# Reading the interface of a minibinder against a DUF2795 domain-containing protein

The binder covered an extended loop of the target, a DUF2795 domain-containing protein, along with a second loop and neighbouring helices that mixed hydrophobic and charged side chains. The 90-residue minibinder met this surface mainly with its first strand and first helix. All structures and effects on binding were computed, not measured.

Target sequence: MGVRPPSSGDDDDPESVEFGIAAVDAHLRTADLSFPATKDDVAAELGHERIPYDVHGNDVALGEMLDEVQAREFRSRQQLLNELHQPFEEYRQEHSGGMFQQVRSMLPF

Starting binder sequence: SNYPNEIPLISLEEEGIILELIKYENGEIVIRAKAKMDVDDNLIKLLVSDLVSGMALLLPIDKEETERLILREIYRMIEEGESEVIIRIN

Predicted starting complex, target first:
Amino acid sequence: MGVRPPSSGDDDDPESVEFGIAAVDAHLRTADLSFPATKDDVAAELGHERIPYDVHGNDVALGEMLDEVQAREFRSRQQLLNELHQPFEEYRQEHSGGMFQQVRSMLPF
Amino acid sequence: SNYPNEIPLISLEEEGIILELIKYENGEIVIRAKAKMDVDDNLIKLLVSDLVSGMALLLPIDKEETERLILREIYRMIEEGESEVIIRIN
Repeated sequence: MGVRPPSSGDDDDPESVEFGIAAVDAHLRTADLSFPATKDDVAAELGHERIPYDVHGNDVALGEMLDEVQAREFRSRQQLLNELHQPFEEYRQEHSGGMFQQVRSMLPF
Repeated sequence: SNYPNEIPLISLEEEGIILELIKYENGEIVIRAKAKMDVDDNLIKLLVSDLVSGMALLLPIDKEETERLILREIYRMIEEGESEVIIRIN
């Protein structure tokens, strides 16, 4: 098993990780955004926010996930979260394997 | 000890529902679900999907079977009027 990269010290005790649509909704609760809203409205308000997509806290700009959503407007917060779920899941599958899982499947080691 | 120390690994919260992946001091890993009776059904499904995806990065699980187990236990909890359930995944 590989060693975790020592990129920075974390002096705080590890907190649980919030990611995916729960993390998006945390931003929505504080955003100045009312529904119905267009995809452009959402991107303008929140598109630059970094959203953790996996348990390791890796993140992605919300705007990148919105680009994968085909709907051009959302009638409700719930619809927006529903539409974002698959883009986040796909991104997680494509970019996450985690350092832990990548090390496990790595060859020759 | 009556209550082992617990380390939350994942915590996903939305209106009316909290899902947590918790590691106990003895190494046991469980899911704790807390939900109101009127929680939105679609929200339950989305959070469970995310939880299972996160769990799969940490644990050797069958995602589809684990998702079905968690949903069944949450719906049972809600049907019985309970506000919390501890779910074992093995």

Each variant was compared with the parent sequence, meaning the best design up to that point. Residues belong to the binder unless labelled as the target's.

## 1. I10L, L12M, K63A

On the first strand, I10 rested against target F19 and V55, and L12 against target E18, F19 and A22. K63, in the second helix, grazed target Q93. The variant ranked far lower and could not be placed reliably. The strand may need particular shapes as well as hydrophobicity, though no mutation was isolated.

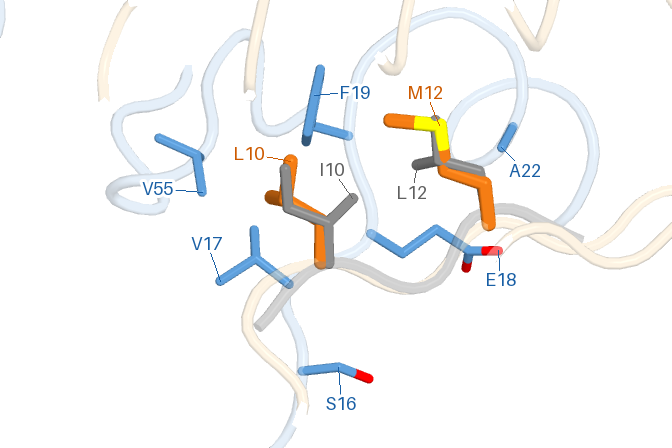
I10L and L12M on the parent pose near target F19, A22 and V55, with old side chains gray, new ones orange and target residues blue. Each close-up shows one of several predicted models, with close polar atoms joined by dashes; the text goes by what most predictions agree on, which may be fewer bonds.

## 2. L9Y, L46Y, L47Y

L9 shared a backbone hydrogen bond with target V17. In the first helix, L46 contacted target I21, N82 and H85, while L47 touched target I21. Predicted affinity fell sharply, leaving no trustworthy pose. The tyrosines may have been too bulky where the helix met the target.

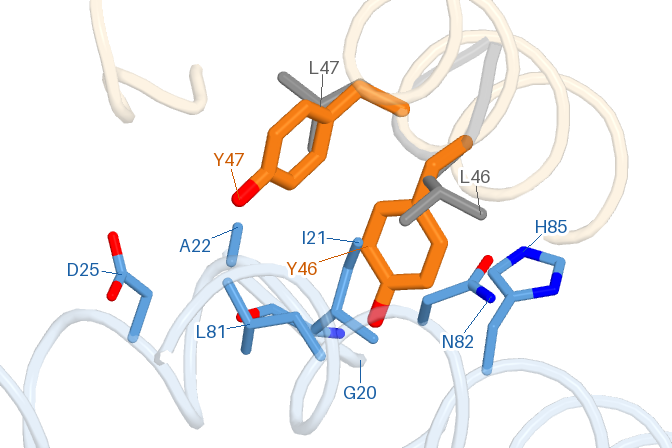
L46Y and L47Y overlaid on the parent pose near target I21, N82 and H85.

## 3. L12V, L46A, L47A

These mutations shortened L12, beside target F19 and A22, and both helix leucines over target I21. The variant underperformed badly in silico. Its placement was uncertain, plausibly because smaller side chains buried too little hydrophobic surface.

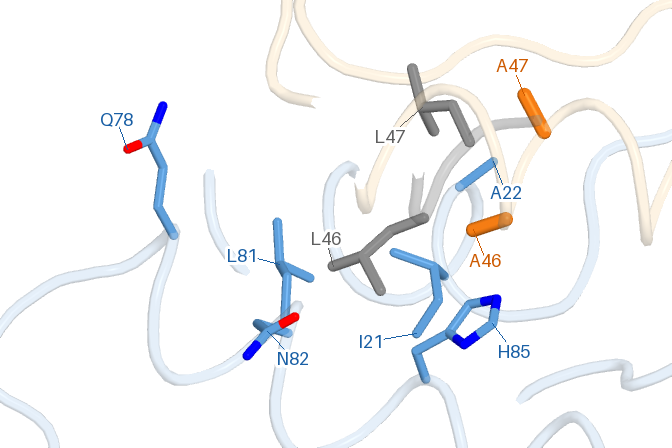
L46A and L47A beside target I21, N82 and H85.

## 4. S11N

S11 paired the strand with target V17 through a backbone hydrogen bond. The variant ranked lower, and no dependable complex emerged. Asparagine offers the same backbone groups, so that contact does not explain the loss.

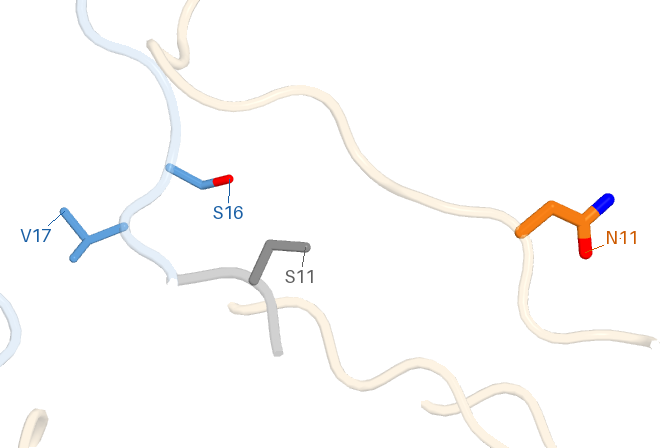
S11N on the parent pose beside target S16 and V17.

## 5. E13W, L46F, L58F

The backbone of strand residue E13 hydrogen-bonded to target E18. On the helix, L46 lay against target I21, N82 and H85, and L58 against target V55. By the model, this variant was much less likely to bind. It had no clear pose, perhaps because the aromatic rings crowded the interface.

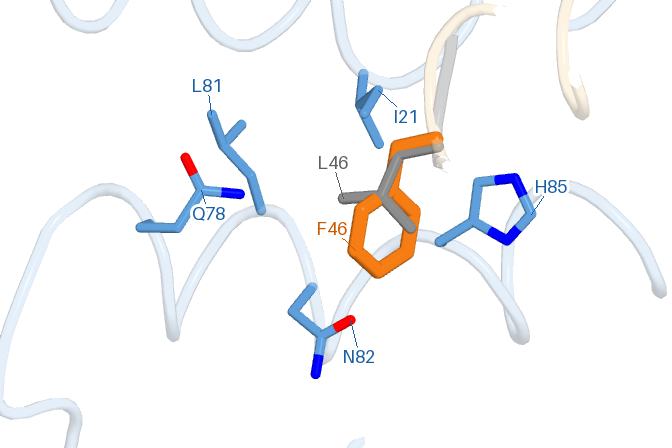
L46F superimposed on the parent pose near target I21, N82 and H85.

## 6. D40Q, L46S, G54F

Loop residue D40 brushed target Q78, L46 covered target I21, N82 and H85, and helix residue G54 just reached target F19 and V55. Predicted affinity dropped steeply, and the docking was unresolved. Serine may have removed useful packing, or phenylalanine may have overfilled the space beside glycine.

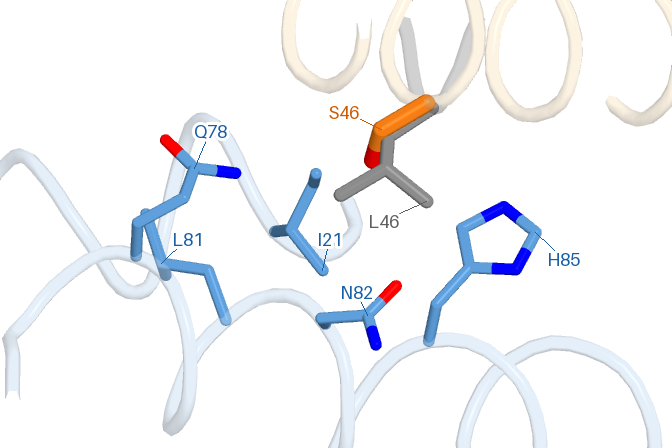
L46S on the parent pose among target I21, L81, N82 and H85.

## 7. I10V

I10 reached from the strand to target F19 and V55. Valine, one carbon smaller, underperformed in silico and gave no reliable pose. Both residues are β-branched and suit strands, so lost reach seemed the likelier cause than a disturbed backbone.

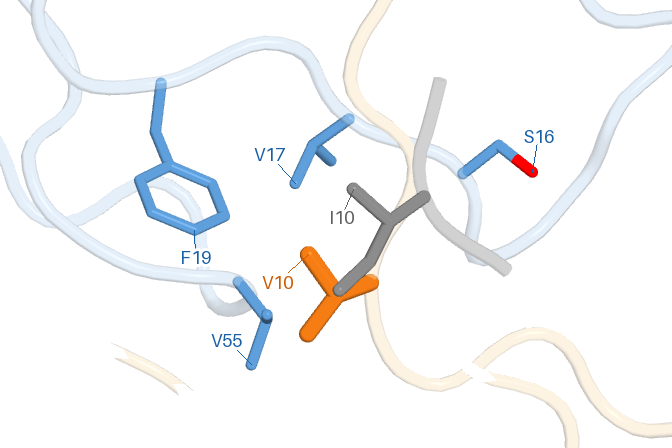
I10V near target F19 and V55.

## 8. A56D

A56 sat in the first helix without a consistent target contact. The variant ranked far lower and lacked a credible pose. Contacts do not account for this, although aspartate is a poor helix former and could have destabilized the binder itself.

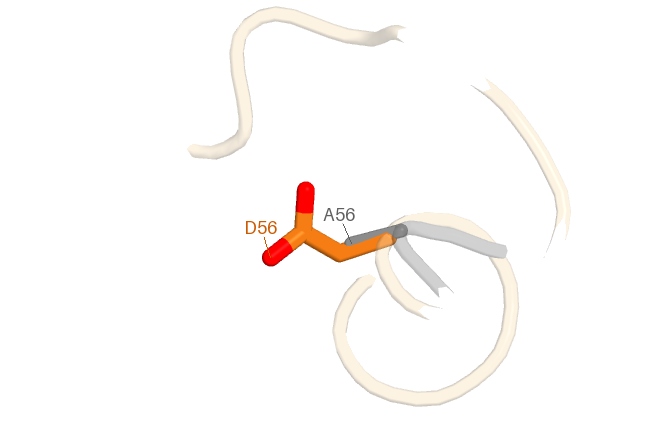
A56D on the parent pose, with no target residue close enough to show.

## 9. P8N, D40L, D50Q

Strand residue P8 leaned on target S16, and D40 skimmed target Q78. From the helix, D50 made a hydrogen bond to target H85 and a salt bridge to target R92. Modelled binding became far less likely, with no settled arrangement. Neutral glutamine cannot keep a salt bridge, which made D50Q a reasonable suspect.

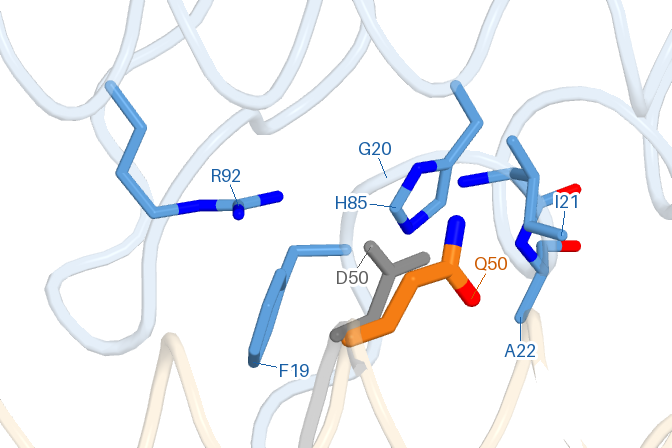
D50Q overlaid on the parent pose near target H85 and R92.

## 10. D50H

This mutation changed only the aspartate linking target H85 and R92. Predicted affinity fell sharply, and the binder could not be positioned with confidence. The site probably favored a small, negatively charged hydrogen-bond acceptor, whereas histidine is larger and mostly neutral.

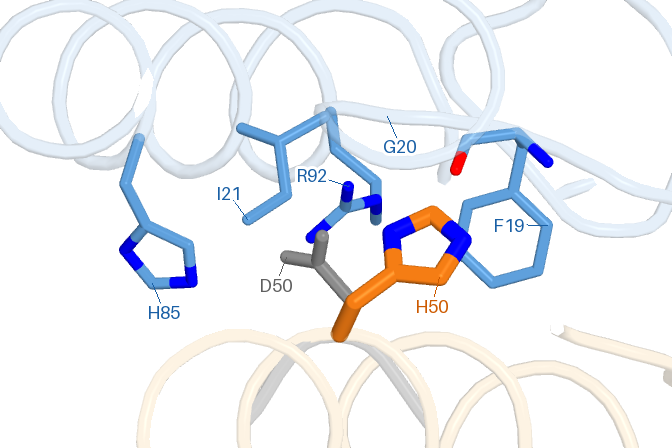
D50H on the parent pose beside target H85 and R92.

## 11. L9I, L47E, A56M

L9 paired with the backbone of target V17, L47 touched target I21, and A56 had no regular partner. The variant underperformed heavily in silico, without a dependable pose. Putting a charge against hydrophobic target I21 may have been costly, but the three effects could not be separated.

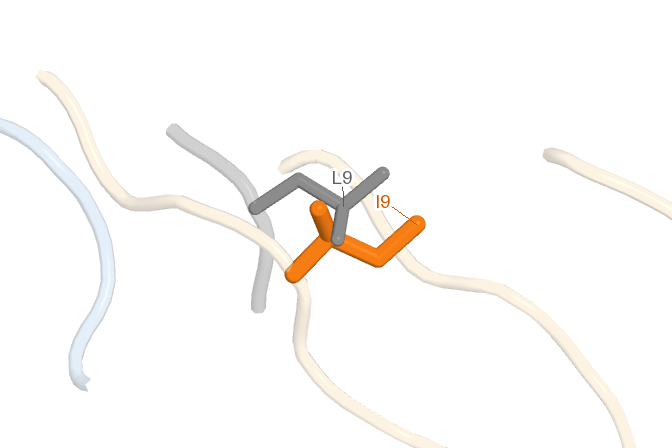
L9I on the parent pose, with no target residue near enough to draw.

## 12. L43Q, D50L, L57M

Along the helix, L43 grazed target Q78, D50 engaged target H85 and R92, and L57 contacted target D54, V55, S96 and G97. The variant ranked much lower, its placement uncertain. Leucine can make neither of the aspartate's polar interactions, a likely contributor to the loss.

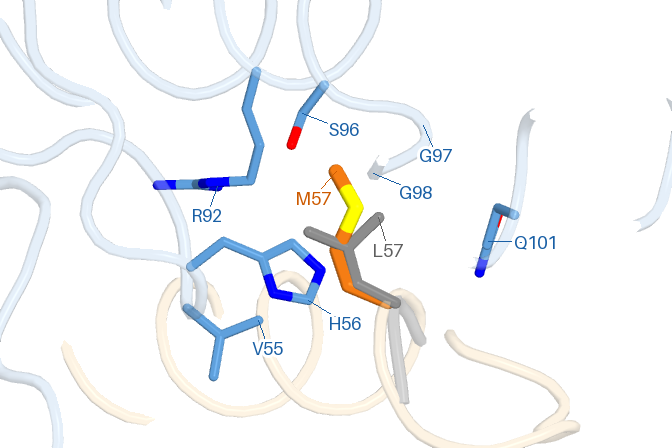
L57M superimposed on the parent pose near target V55, S96 and G97.

## 13. E14W, M37K, L57Q

Strand residue E14 lay against target D25, bringing two negative charges together. Loop residue M37 had no stable target contact, and L57 touched target D54, V55, S96 and G97. Predicted affinity rose sharply, and this variant became the parent sequence.

W14 packed against target I21, D25, Q78 and L81. Q57 stayed against target D54 and V55, adding hydrogen bonds to the former and to the latter's backbone. K37 made no lasting contact, and L47 lost its packing against target I21. Relief of charge repulsion and the new hydrogen bonds could both have helped, but neither was tested alone.

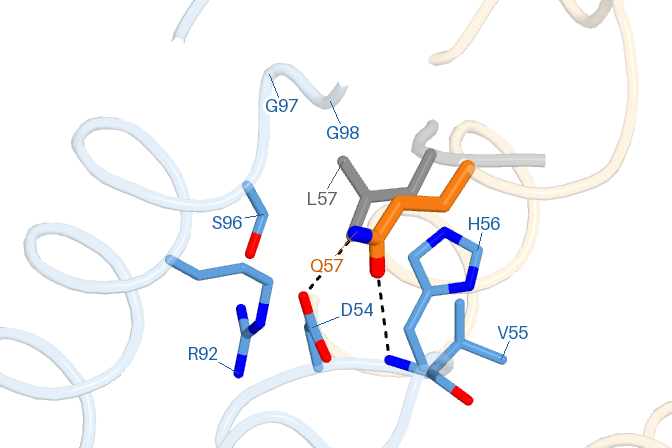
L57Q beside target D54, V55, S96 and G97.

## 14. W14V

W14 spanned target I21, D25, Q78 and L81. The valine variant greatly outperformed it in silico and became the parent sequence, retaining K37 and Q57.

V14 nestled against target A22 and D25, so a broader contact patch was not necessarily better. Valine favors strand geometry and may have fitted with less strain, while still keeping negative charge away from target D25.

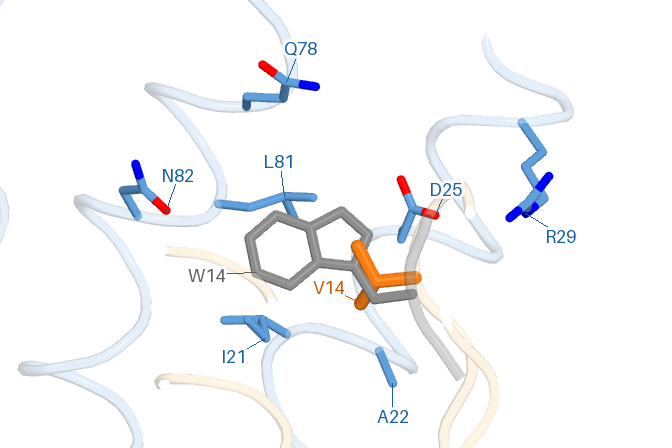
W14V among target I21, A22, D25, Q78 and L81.

## 15. P8Q, S11M, D50K

P8 touched target S16, S11 paired with target V17, and D50 bridged target H85 and R92. The model rated this variant far less likely to bind and found no convincing pose. Lysine presumably turned attraction to target R92 into repulsion, though the strand mutations may also have mattered.

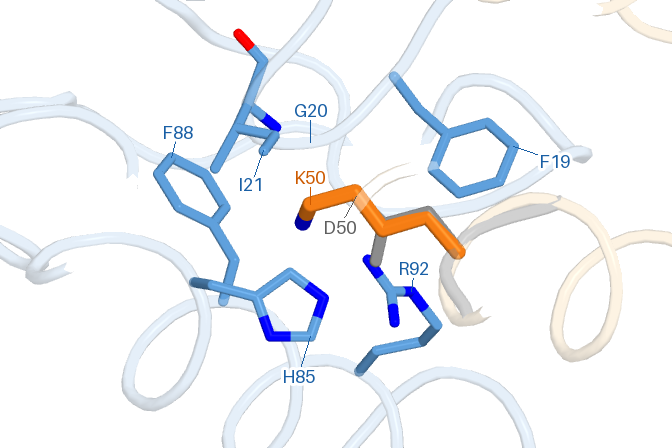
D50K on the parent pose near target H85, F88 and R92.

## 16. L47Y, S49D, G54R

These helix positions made only glancing contacts: L47 with target I21 and A22, S49 with target H85 and E89, and G54 with target F19 and V55. Predicted affinity fell steeply, and the complex was poorly defined. The larger side chains may not have fitted, and aspartate may have repelled target E89.

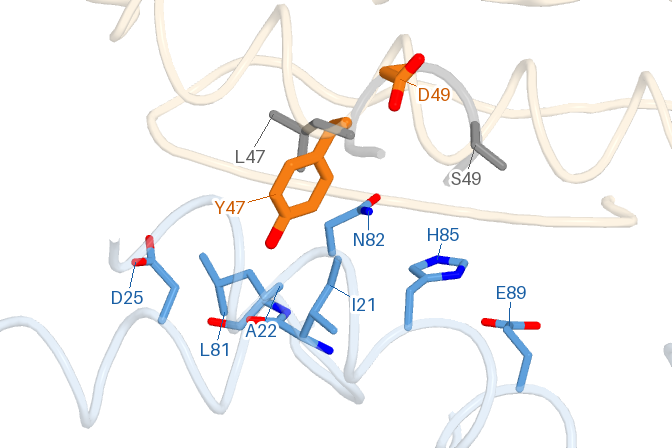
L47Y and S49D near target I21, A22, H85 and E89.

## 17. Y3S

Y3 sat in a loop near the N terminus, with no persistent target contact. The variant ranked about level with the parent sequence and was not kept. Serine also found no steady partner, suggesting that this position contributed little to the interface.

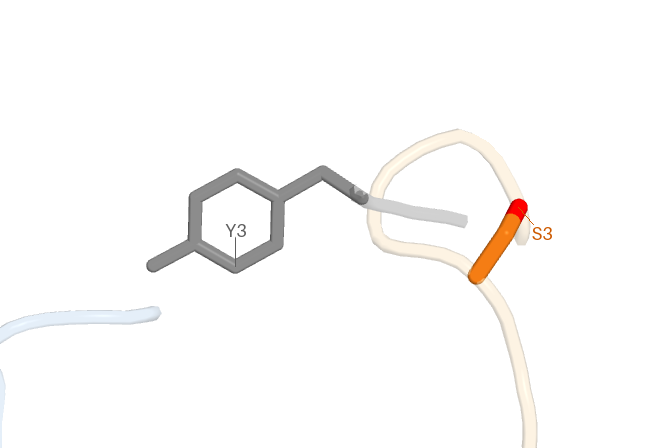
Y3S with the earlier binder laid onto the new pose and no target residue close enough to show.

## 18. P8I, S11N, N42D

P8 rested on target S16, S11 paired with target V17, and helix residue N42 hydrogen-bonded to target N82. Predicted affinity was essentially unchanged, so the parent sequence stayed.

I8 kept the packing and added a backbone hydrogen bond with target S16, while N11 preserved the pairing with target V17. D42 only brushed target N82, and D40 now packed against target Q78. Gains and losses may have cancelled. S11N had ranked lower alone in the starting design, so its effect may have been offset or dependent on context.

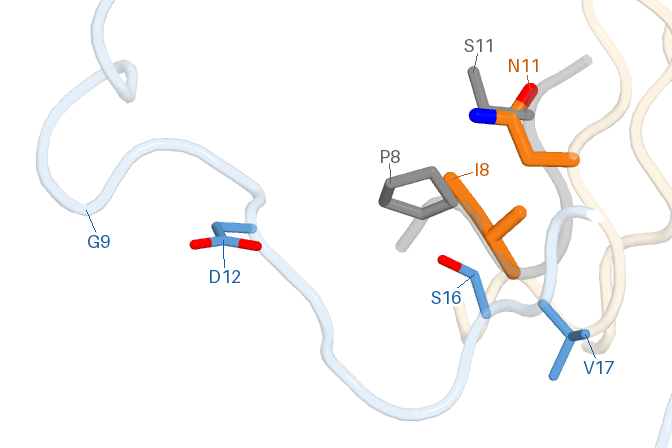
P8I and S11N beside target S16 and V17.

## The resulting design and what the predictions favor

Variant 14 was the best overall. It carried E14V, M37K and L57Q relative to the start, ranked far higher, and had a confidently predicted interface.

Final binder sequence: SNYPNEIPLISLEVEGIILELIKYENGEIVIRAKAKKDVDDNLIKLLVSDLVSGMAQLLPIDKEETERLILREIYRMIEEGESEVIIRIN

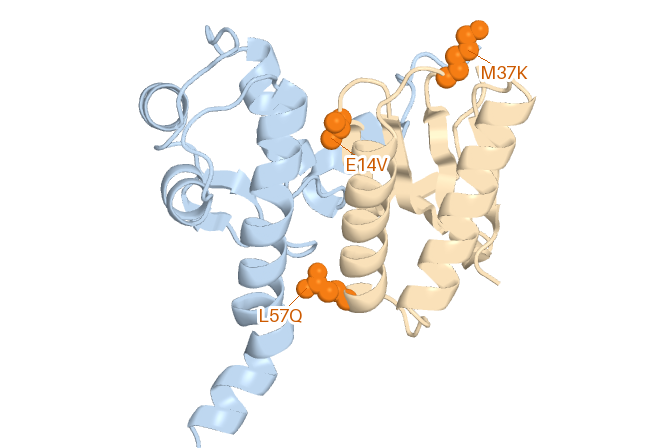
The final complex, with the target pale blue, the binder pale orange and the side chains changed by E14V, M37K and L57Q as orange spheres.

The predictions favored a strand whose backbone paired with target V17 at positions 9 and 11, supported by isoleucine at 10 against target V55 and leucine at 12 against target E18, F19 and A22. At position 14, beside target D25, compact and uncharged valine did best.

On the helix, they favored aspartate at 50 for target H85 and R92, and leucine at 46 against target N82 and H85. Every variant altering either ranked far lower, although only position 50 was tested alone. The best design also placed N42 and L43 against target N82 and Q78, respectively, and met target V55 with hydrogen-bonding Q57 and hydrophobic L58.

The predictions argued against shortening I10, replacing D50 or putting aspartate at 56. Less directly, through combined mutations, they discouraged negative charge at 14 and bulky replacements at 46, 47 and 54.